Minibinder designs against the glutaredoxin domain of thioredoxin reductase 3

The target is the glutaredoxin domain of human thioredoxin reductase 3.

Target sequence: RRHLVGLIERSRVVIFSKSYCPHSTRVKELFSSLGVECNVLELDQVDDGARVQEVLSEITNQKTVPNIFVNKVHVGGCDQTFQAYQSGLLQKLLQEDLAYD

Starting binder sequence: MVERARRAFTDALRRFVRKLRQGDDTEAFAFRGALLRYVQAARPSADEIEREHRELFGLLSPEQARYVERIIRRLVRIAR

All structures and binding outcomes here come from prediction, and none has been measured.

The first design makes Gly58Arg/Tyr67Phe in the binder's third and fourth helices. The start has no reliable placement on the target, so the old residues have no assignable contacts. The prediction suggests essentially unchanged binding. The variant cannot be placed with confidence either, and the start remains the running best.

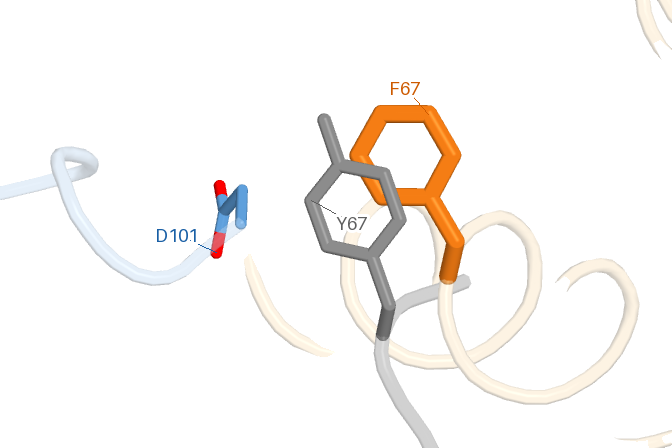
Tyr67Phe with target Asp101, showing the old side chain in gray, the new one in orange and the target in blue. Here and below, any dashes link polar atoms that lie close in one sampled model; only those that persist from model to model count as bonds in the text.

Phe29Tyr/Leu36Val/Ile71Arg/Arg74Tyr alters the second and fourth helices, again at residues with unknown partners. Versus the running best, it is predicted to bind about equally well. No dependable arrangement emerges to show whether the changes are neutral or cancel out, and none is kept.

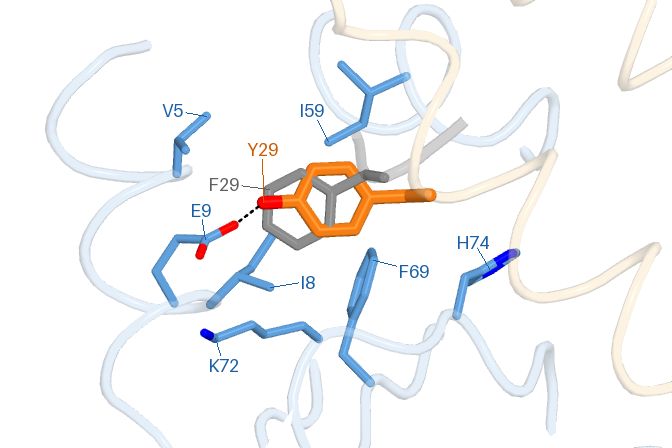
Phe29Tyr with target Val5, Ile8, Glu9, Ile59 and Phe69.

Arg32Trp/Ile78Ser/Arg80Trp puts large aromatics in the second helix and at the binder's C-terminus, and a small polar residue in the fourth helix. Adding these changes should make binding weaker. The binder's position stays uncertain, so contacts cannot explain the decline, and the start is retained.

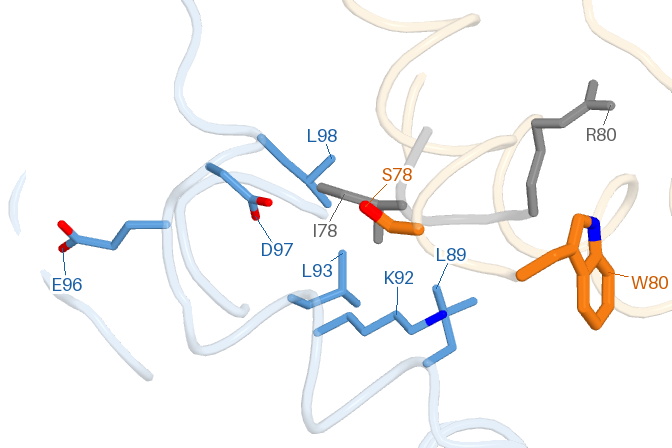
Ile78Ser/Arg80Trp with target Lys92, Leu93, Glu96 and Leu98.

Phe29Asn/Leu36Phe/Tyr67Lys/Ile78Tyr redistributes aromatic and polar side chains along the second and fourth helices. Following these changes, the binder is expected to bind more weakly. There is still no trustworthy interface from which to read a cause, and the set is dropped.

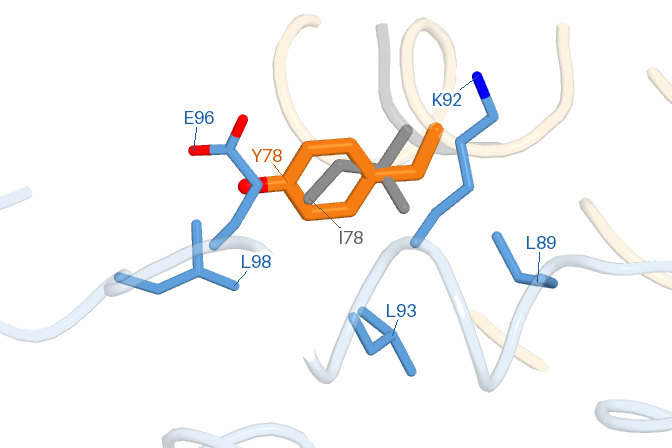
Ile78Tyr with target Leu89, Lys92, Leu93, Glu96 and Leu98.

Tyr67Arg/Arg70Ile moves a positive charge about one turn along the fourth helix, between positions with no known contacts. The computed result is a better binder, which becomes the running best. It now sits in a defined position, with Arg67 against target Tyr100 and Ile70 making no lasting contact. Arginine's flat end group suits an aromatic ring and may help, but neither change is tested alone.

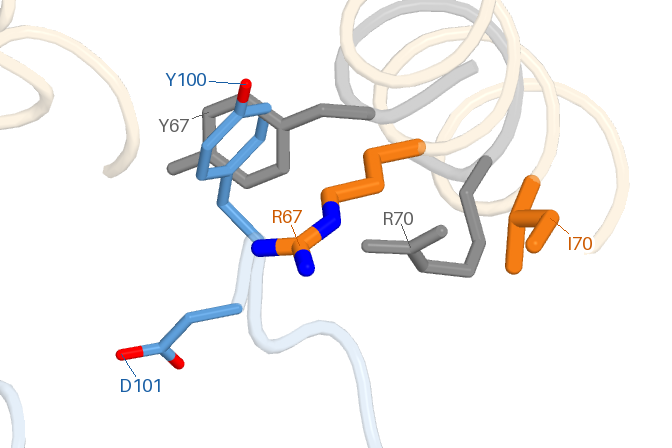
Tyr67Arg/Arg70Ile with target Tyr100 and Asp101.

Phe29Tyr adds a hydroxyl to a second-helix ring that rests on target Val5, Ile59 and Phe69. Introducing it is predicted to leave binding about the same. Tyr29 lies against target Ile8, Ile59, Phe69 and Lys72 and hydrogen bonds to target Glu9. Binder Ala30 gains a backbone hydrogen bond with target Ile59, and binder Arg32 bonds to target Tyr100, but binder Phe16, Leu20 and Asp25 lose their contact with that tyrosine. The gains and losses may balance, and the change is not kept.

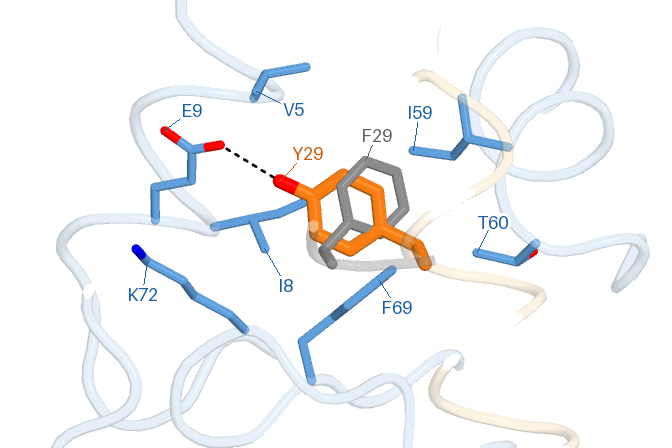
Phe29Tyr with target Ile8, Glu9, Ile59, Phe69 and Lys72.

Arg32Ala/Leu56Ala/Arg67Phe spans the second, third and fourth helices. Binder Arg32 forms a salt bridge with target Glu9, bonds to the backbone of target Lys72 and Leu98, and touches target Val73. Binder Leu56 has no stable partner, while Arg67 meets target Tyr100. Modelling suggests poorer binding, and the set is rejected. The binder loses its defined placement, plausibly because alanine cannot replace the polar network of Arg32, though the other changes may contribute.

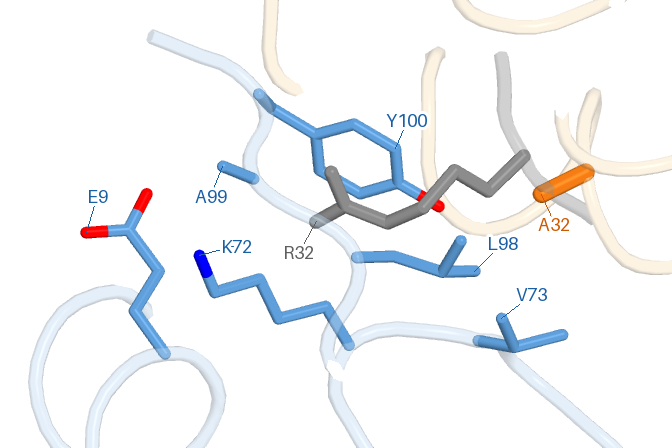
Arg32Ala with target Glu9, Lys72, Val73 and Leu98.

Phe29Tyr/Arg37His changes the ring on target Val5, Ile59 and Phe69 along with a second-helix arginine that only grazes target His74. Versus the running best, predicted binding is about equal. The binder shifts, Tyr29 again bonds to target Glu9, and His37 settles against target Gln80. Binder Phe16, Leu20 and Asp25 again part from target Tyr100, perhaps offsetting the gains. The running best stands.

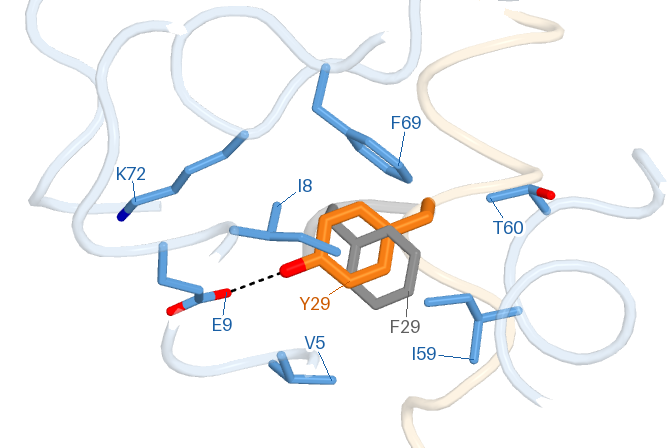
Phe29Tyr with target Val5, Ile8, Glu9, Ile59 and Phe69.

Met1Gln/Phe29Tyr pairs the same ring change with one at the binder's N-terminus, which has no regular contact with the target. Adding the pair should make binding slightly weaker. The model gives no reliable placement, and the pair is dropped. Only Met1Gln separates this design from Phe29Tyr alone, and the contacts do not explain the difference.

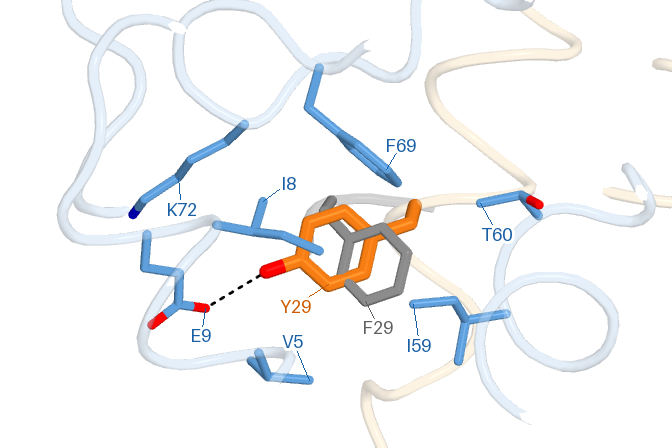
Phe29Tyr with target Ile8, Glu9, Ile59, Thr60 and Phe69.

Arg4Ala/Phe29Tyr/Arg37His/Arg80Gln revisits the ring on the target's hydrophobic patch and the arginine beside target His74, and replaces unengaged arginines in the first helix and at the C-terminus. Following these changes, the binder is predicted to bind slightly more strongly, and all are carried forward. In a shifted position, Tyr29 bonds to target Glu9, His37 to the backbone of target Val75, and the backbone of binder Gln80 to target Lys92. Since Phe29Tyr/Arg37His alone makes little difference, Arg4Ala, Arg80Gln or both appear to tip the balance, possibly through less positive charge near target Lys92.

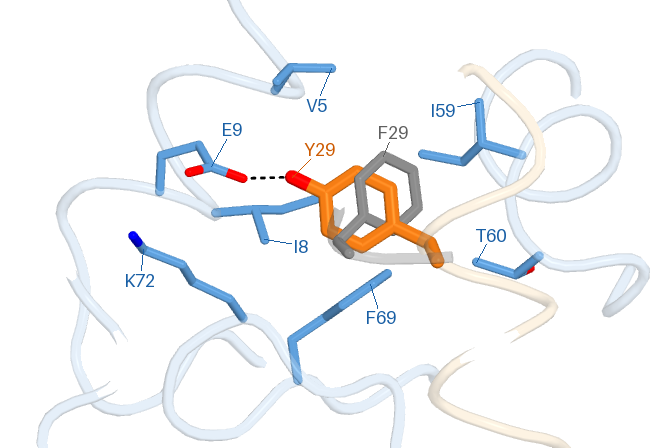
Phe29Tyr with target Val5, Ile8, Glu9, Ile59 and Phe69.

Thr26Glu/Gln40Thr/Arg74His affects the second and fourth helices. Binder Thr26 brushes target Ile59, Gln40 bonds to the backbone of target Gln83 and touches target Leu89, and Arg74 lies on target Leu98 while forming a salt bridge with target Asp101. Introducing the set is expected to lower binding, and it is not kept. Placement becomes uncertain. A shorter, mostly neutral histidine probably cannot stand in for Arg74, and Glu26 may bring unwelcome charge near target Glu58, but these effects are not separated.

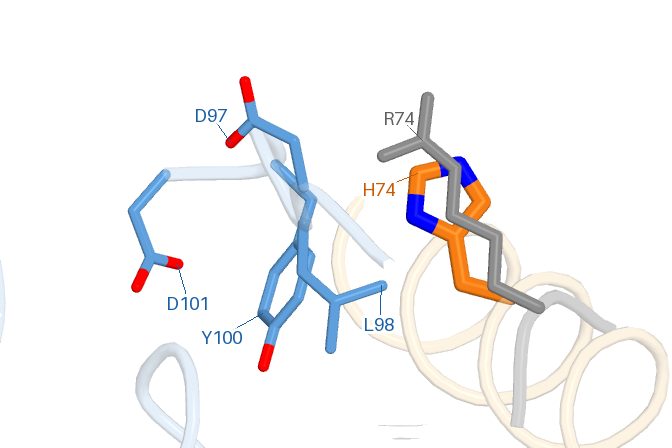
Arg74His with target Asp97, Leu98, Tyr100 and Asp101.

Ala5Leu/Leu36Ala/Gln40Ala enlarges an unengaged first-helix residue and trims the second helix, where Leu36 touches target Val73, Val75, Leu89 and Leu93, and Gln40 reaches target Gln83 and Leu89. The prediction is a better binder, and it becomes the running best. Both alanines touch target Leu89. Binder Glu27 gains a hydrogen bond to target Asn61, and binder Ile78 moves from target Leu93 to Leu98, although binder Arg43 approaches the like charge of target Lys92. Smaller side chains may let the helix seat more comfortably despite the lost packing, and Leu5 could also play a part.

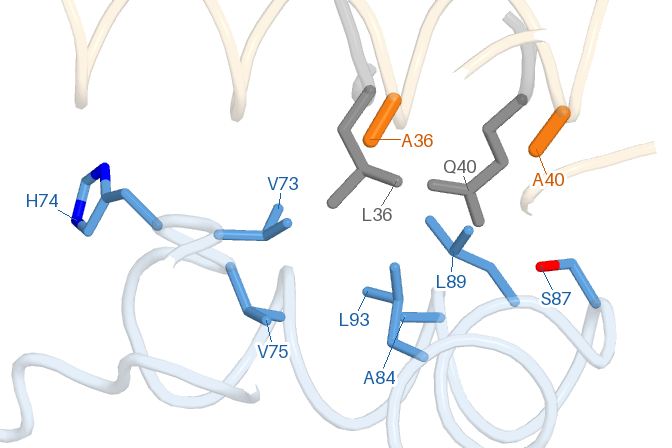
Leu36Ala/Gln40Ala with target Val73, Val75, Leu89 and Leu93.

Thr26Ser/Tyr29Phe/Gly33Ser/Gln80Arg alters the second helix and C-terminus. Binder Thr26 lightly touches target Arg1, Glu58 and Ile59, and Gly33 skims target Val73 and His74. Tyr29 bonds to target Glu9 from the hydrophobic patch, and the backbone of binder Gln80 bonds to target Lys92. Modelling suggests far poorer binding, with no dependable placement, and the set is discarded. Phe29 and Arg80 both occur in an earlier, well-placed running best, so crowding by Ser33 is a reasonable suspect, though an unproven one.

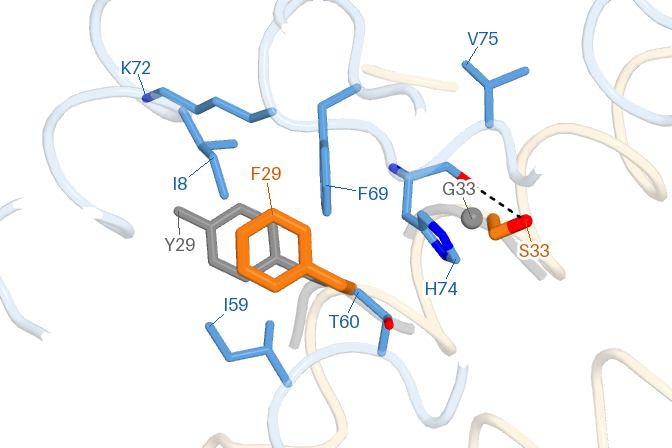
Tyr29Phe/Gly33Ser with target Ile8, Ile59, Phe69, His74 and Val75.

Leu13Phe/Asp25Ser/Ala36Leu/His37Gln involves the first and second helices. Binder Leu13 and Asp25 have no consistent partners, Ala36 touches target Leu89, and His37 bonds to the backbone of target Val75 while resting on target Gln80 and Leu89. Versus the running best, this design is predicted to bind far worse and is set aside. It cannot be placed reliably. Leu36 is tolerated in earlier designs, so its bulk alone seems an incomplete explanation, and losing the histidine or disturbing the binder's fold may also matter.

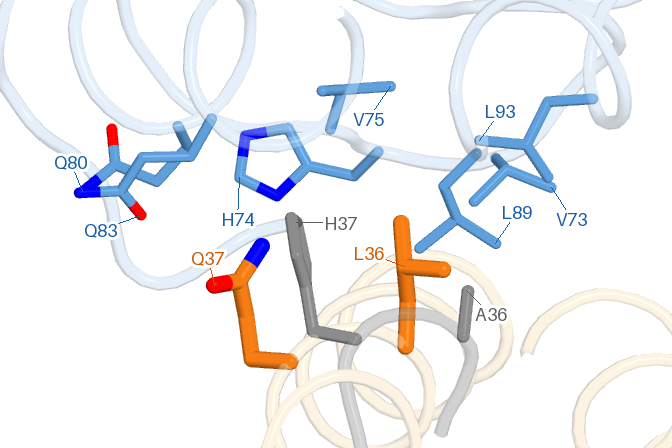
Ala36Leu/His37Gln with target Val73, Val75, Gln80 and Leu89.

Glu27Ala removes a second-helix carboxylate that hydrogen bonds to target Asn61. This single change should make binding much tighter, and it is carried forward. Ala27 only grazes target Ile59, but binder Arg15 now bonds to the backbone of target Glu58, binder Asp24 forms a salt bridge with target Arg1, and Tyr29 leans on target Glu9. The glutamate probably costs more than its hydrogen bond returns, through repulsion from target Glu58 or the penalty of drawing a charge out of water.

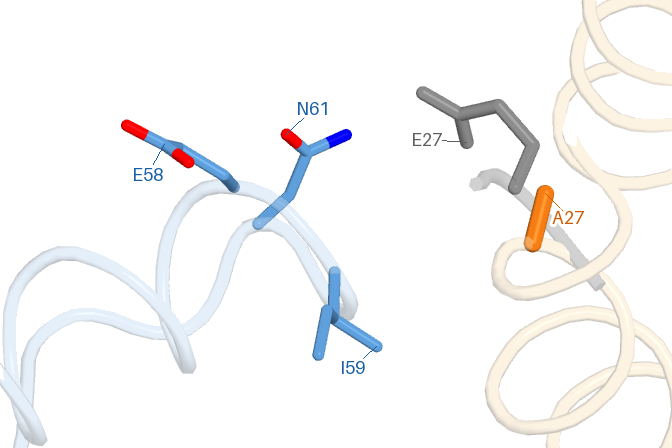
Glu27Ala with target Glu58, Ile59 and Asn61.

Met1Gln/Ile70Arg/Leu75Gly changes the N-terminus and fourth helix. Of the old residues, only Leu75 has a steady partner, target Leu98. Following these changes, the binder is expected to bind slightly more strongly, giving a new running best. Arg70 just reaches target Asp101, Gln1 and Gly75 make no lasting contact, and binder Arg74 loses its salt bridge to target Asp101. Extra positive charge near the target's acidic tail may help, but the contacts do not clearly explain the gain.

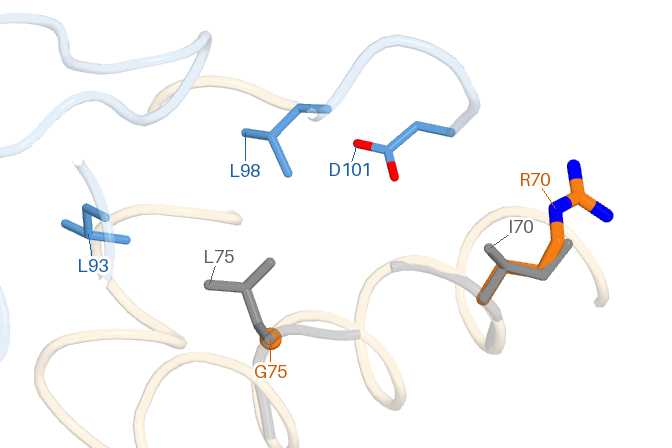
Ile70Arg/Leu75Gly with target Leu93, Leu98 and Asp101.

Arg15Leu/Tyr29Met/Arg32Gln/His37Leu replaces first- and second-helix residues that bond to the target's backbone: Arg15 at target Glu58 and Ile59, Tyr29 through its own backbone at target His74, Arg32 at target Lys72, and His37 at target Val75. Tyr29 also bonds to target Glu9, and Arg32 pairs with target Asp101. Introducing the set is predicted to lower binding greatly, and it is rejected. The defined placement disappears, probably because so much side-chain hydrogen bonding goes at once, though no single change can be blamed.

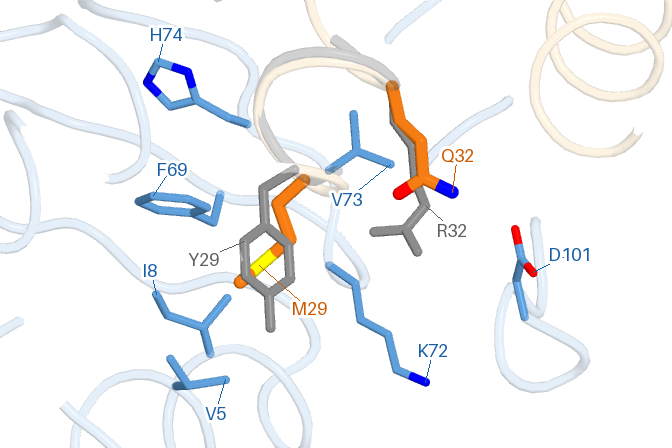
Tyr29Met/Arg32Gln with target Ile8, Phe69, Lys72, Val73 and Asp101.

The best design overall carries Met1Gln/Arg4Ala/Ala5Leu/Glu27Ala/Phe29Tyr/Leu36Ala/Arg37His/Gln40Ala/Tyr67Arg/Leu75Gly/Arg80Gln. It is predicted to bind far better than the start, with a confidently modelled interface.

Final binder sequence: QVEALRRAFTDALRRFVRKLRQGDDTAAYAFRGALAHYVAAARPSADEIEREHRELFGLLSPEQARRVERIIRRGVRIAQ

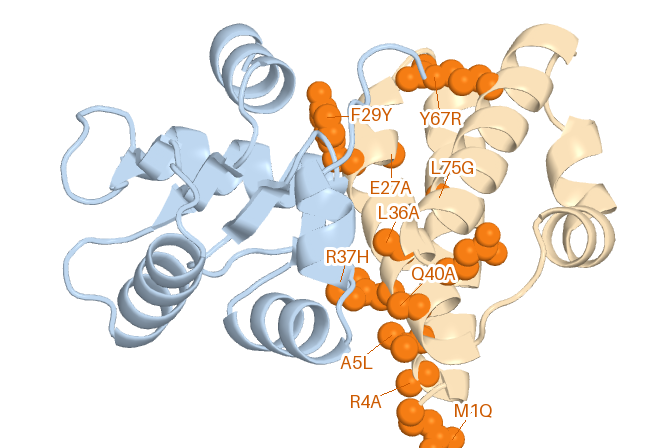
The final complex, with the target in pale blue, the binder in pale orange and side chains that differ from the start as orange spheres.

The predictions favor an interface carried by the binder's second helix. Position 29 suits a tyrosine, with its ring on target Ile8, Phe69 and Lys72 and its hydroxyl toward target Glu9, although that change alone brings no gain. Hydrogen-bonding side chains meet the target's exposed backbone: Arg32 at target Lys72, His37 at target Val75 and, from the first helix, Arg15 at target Glu58 and Ile59. Small residues are favored around them. Alanine at binder position 27 has the clearest support, while Gly33 and the alanines at 36 and 40, which face target Leu89, are supported only by combined changes.

The fourth helix holds the target's acidic tail. Binder Arg74 pairs with target Glu96 and bonds to the backbone of target Asp97, Ile71 lies against target Asp101, and Ile78 rests on target Lys92 and Glu96. Just beyond it, the backbone of binder Gln80 bonds to target Lys92. Binder Arg67 arrives with the first gain but is not among the final contacts. The predictions argue against glutamate at binder position 27 and, less certainly, against acid at 26, added bulk at 33 or 36, and stripping the polar groups from positions 15, 29, 32, 37 and 74.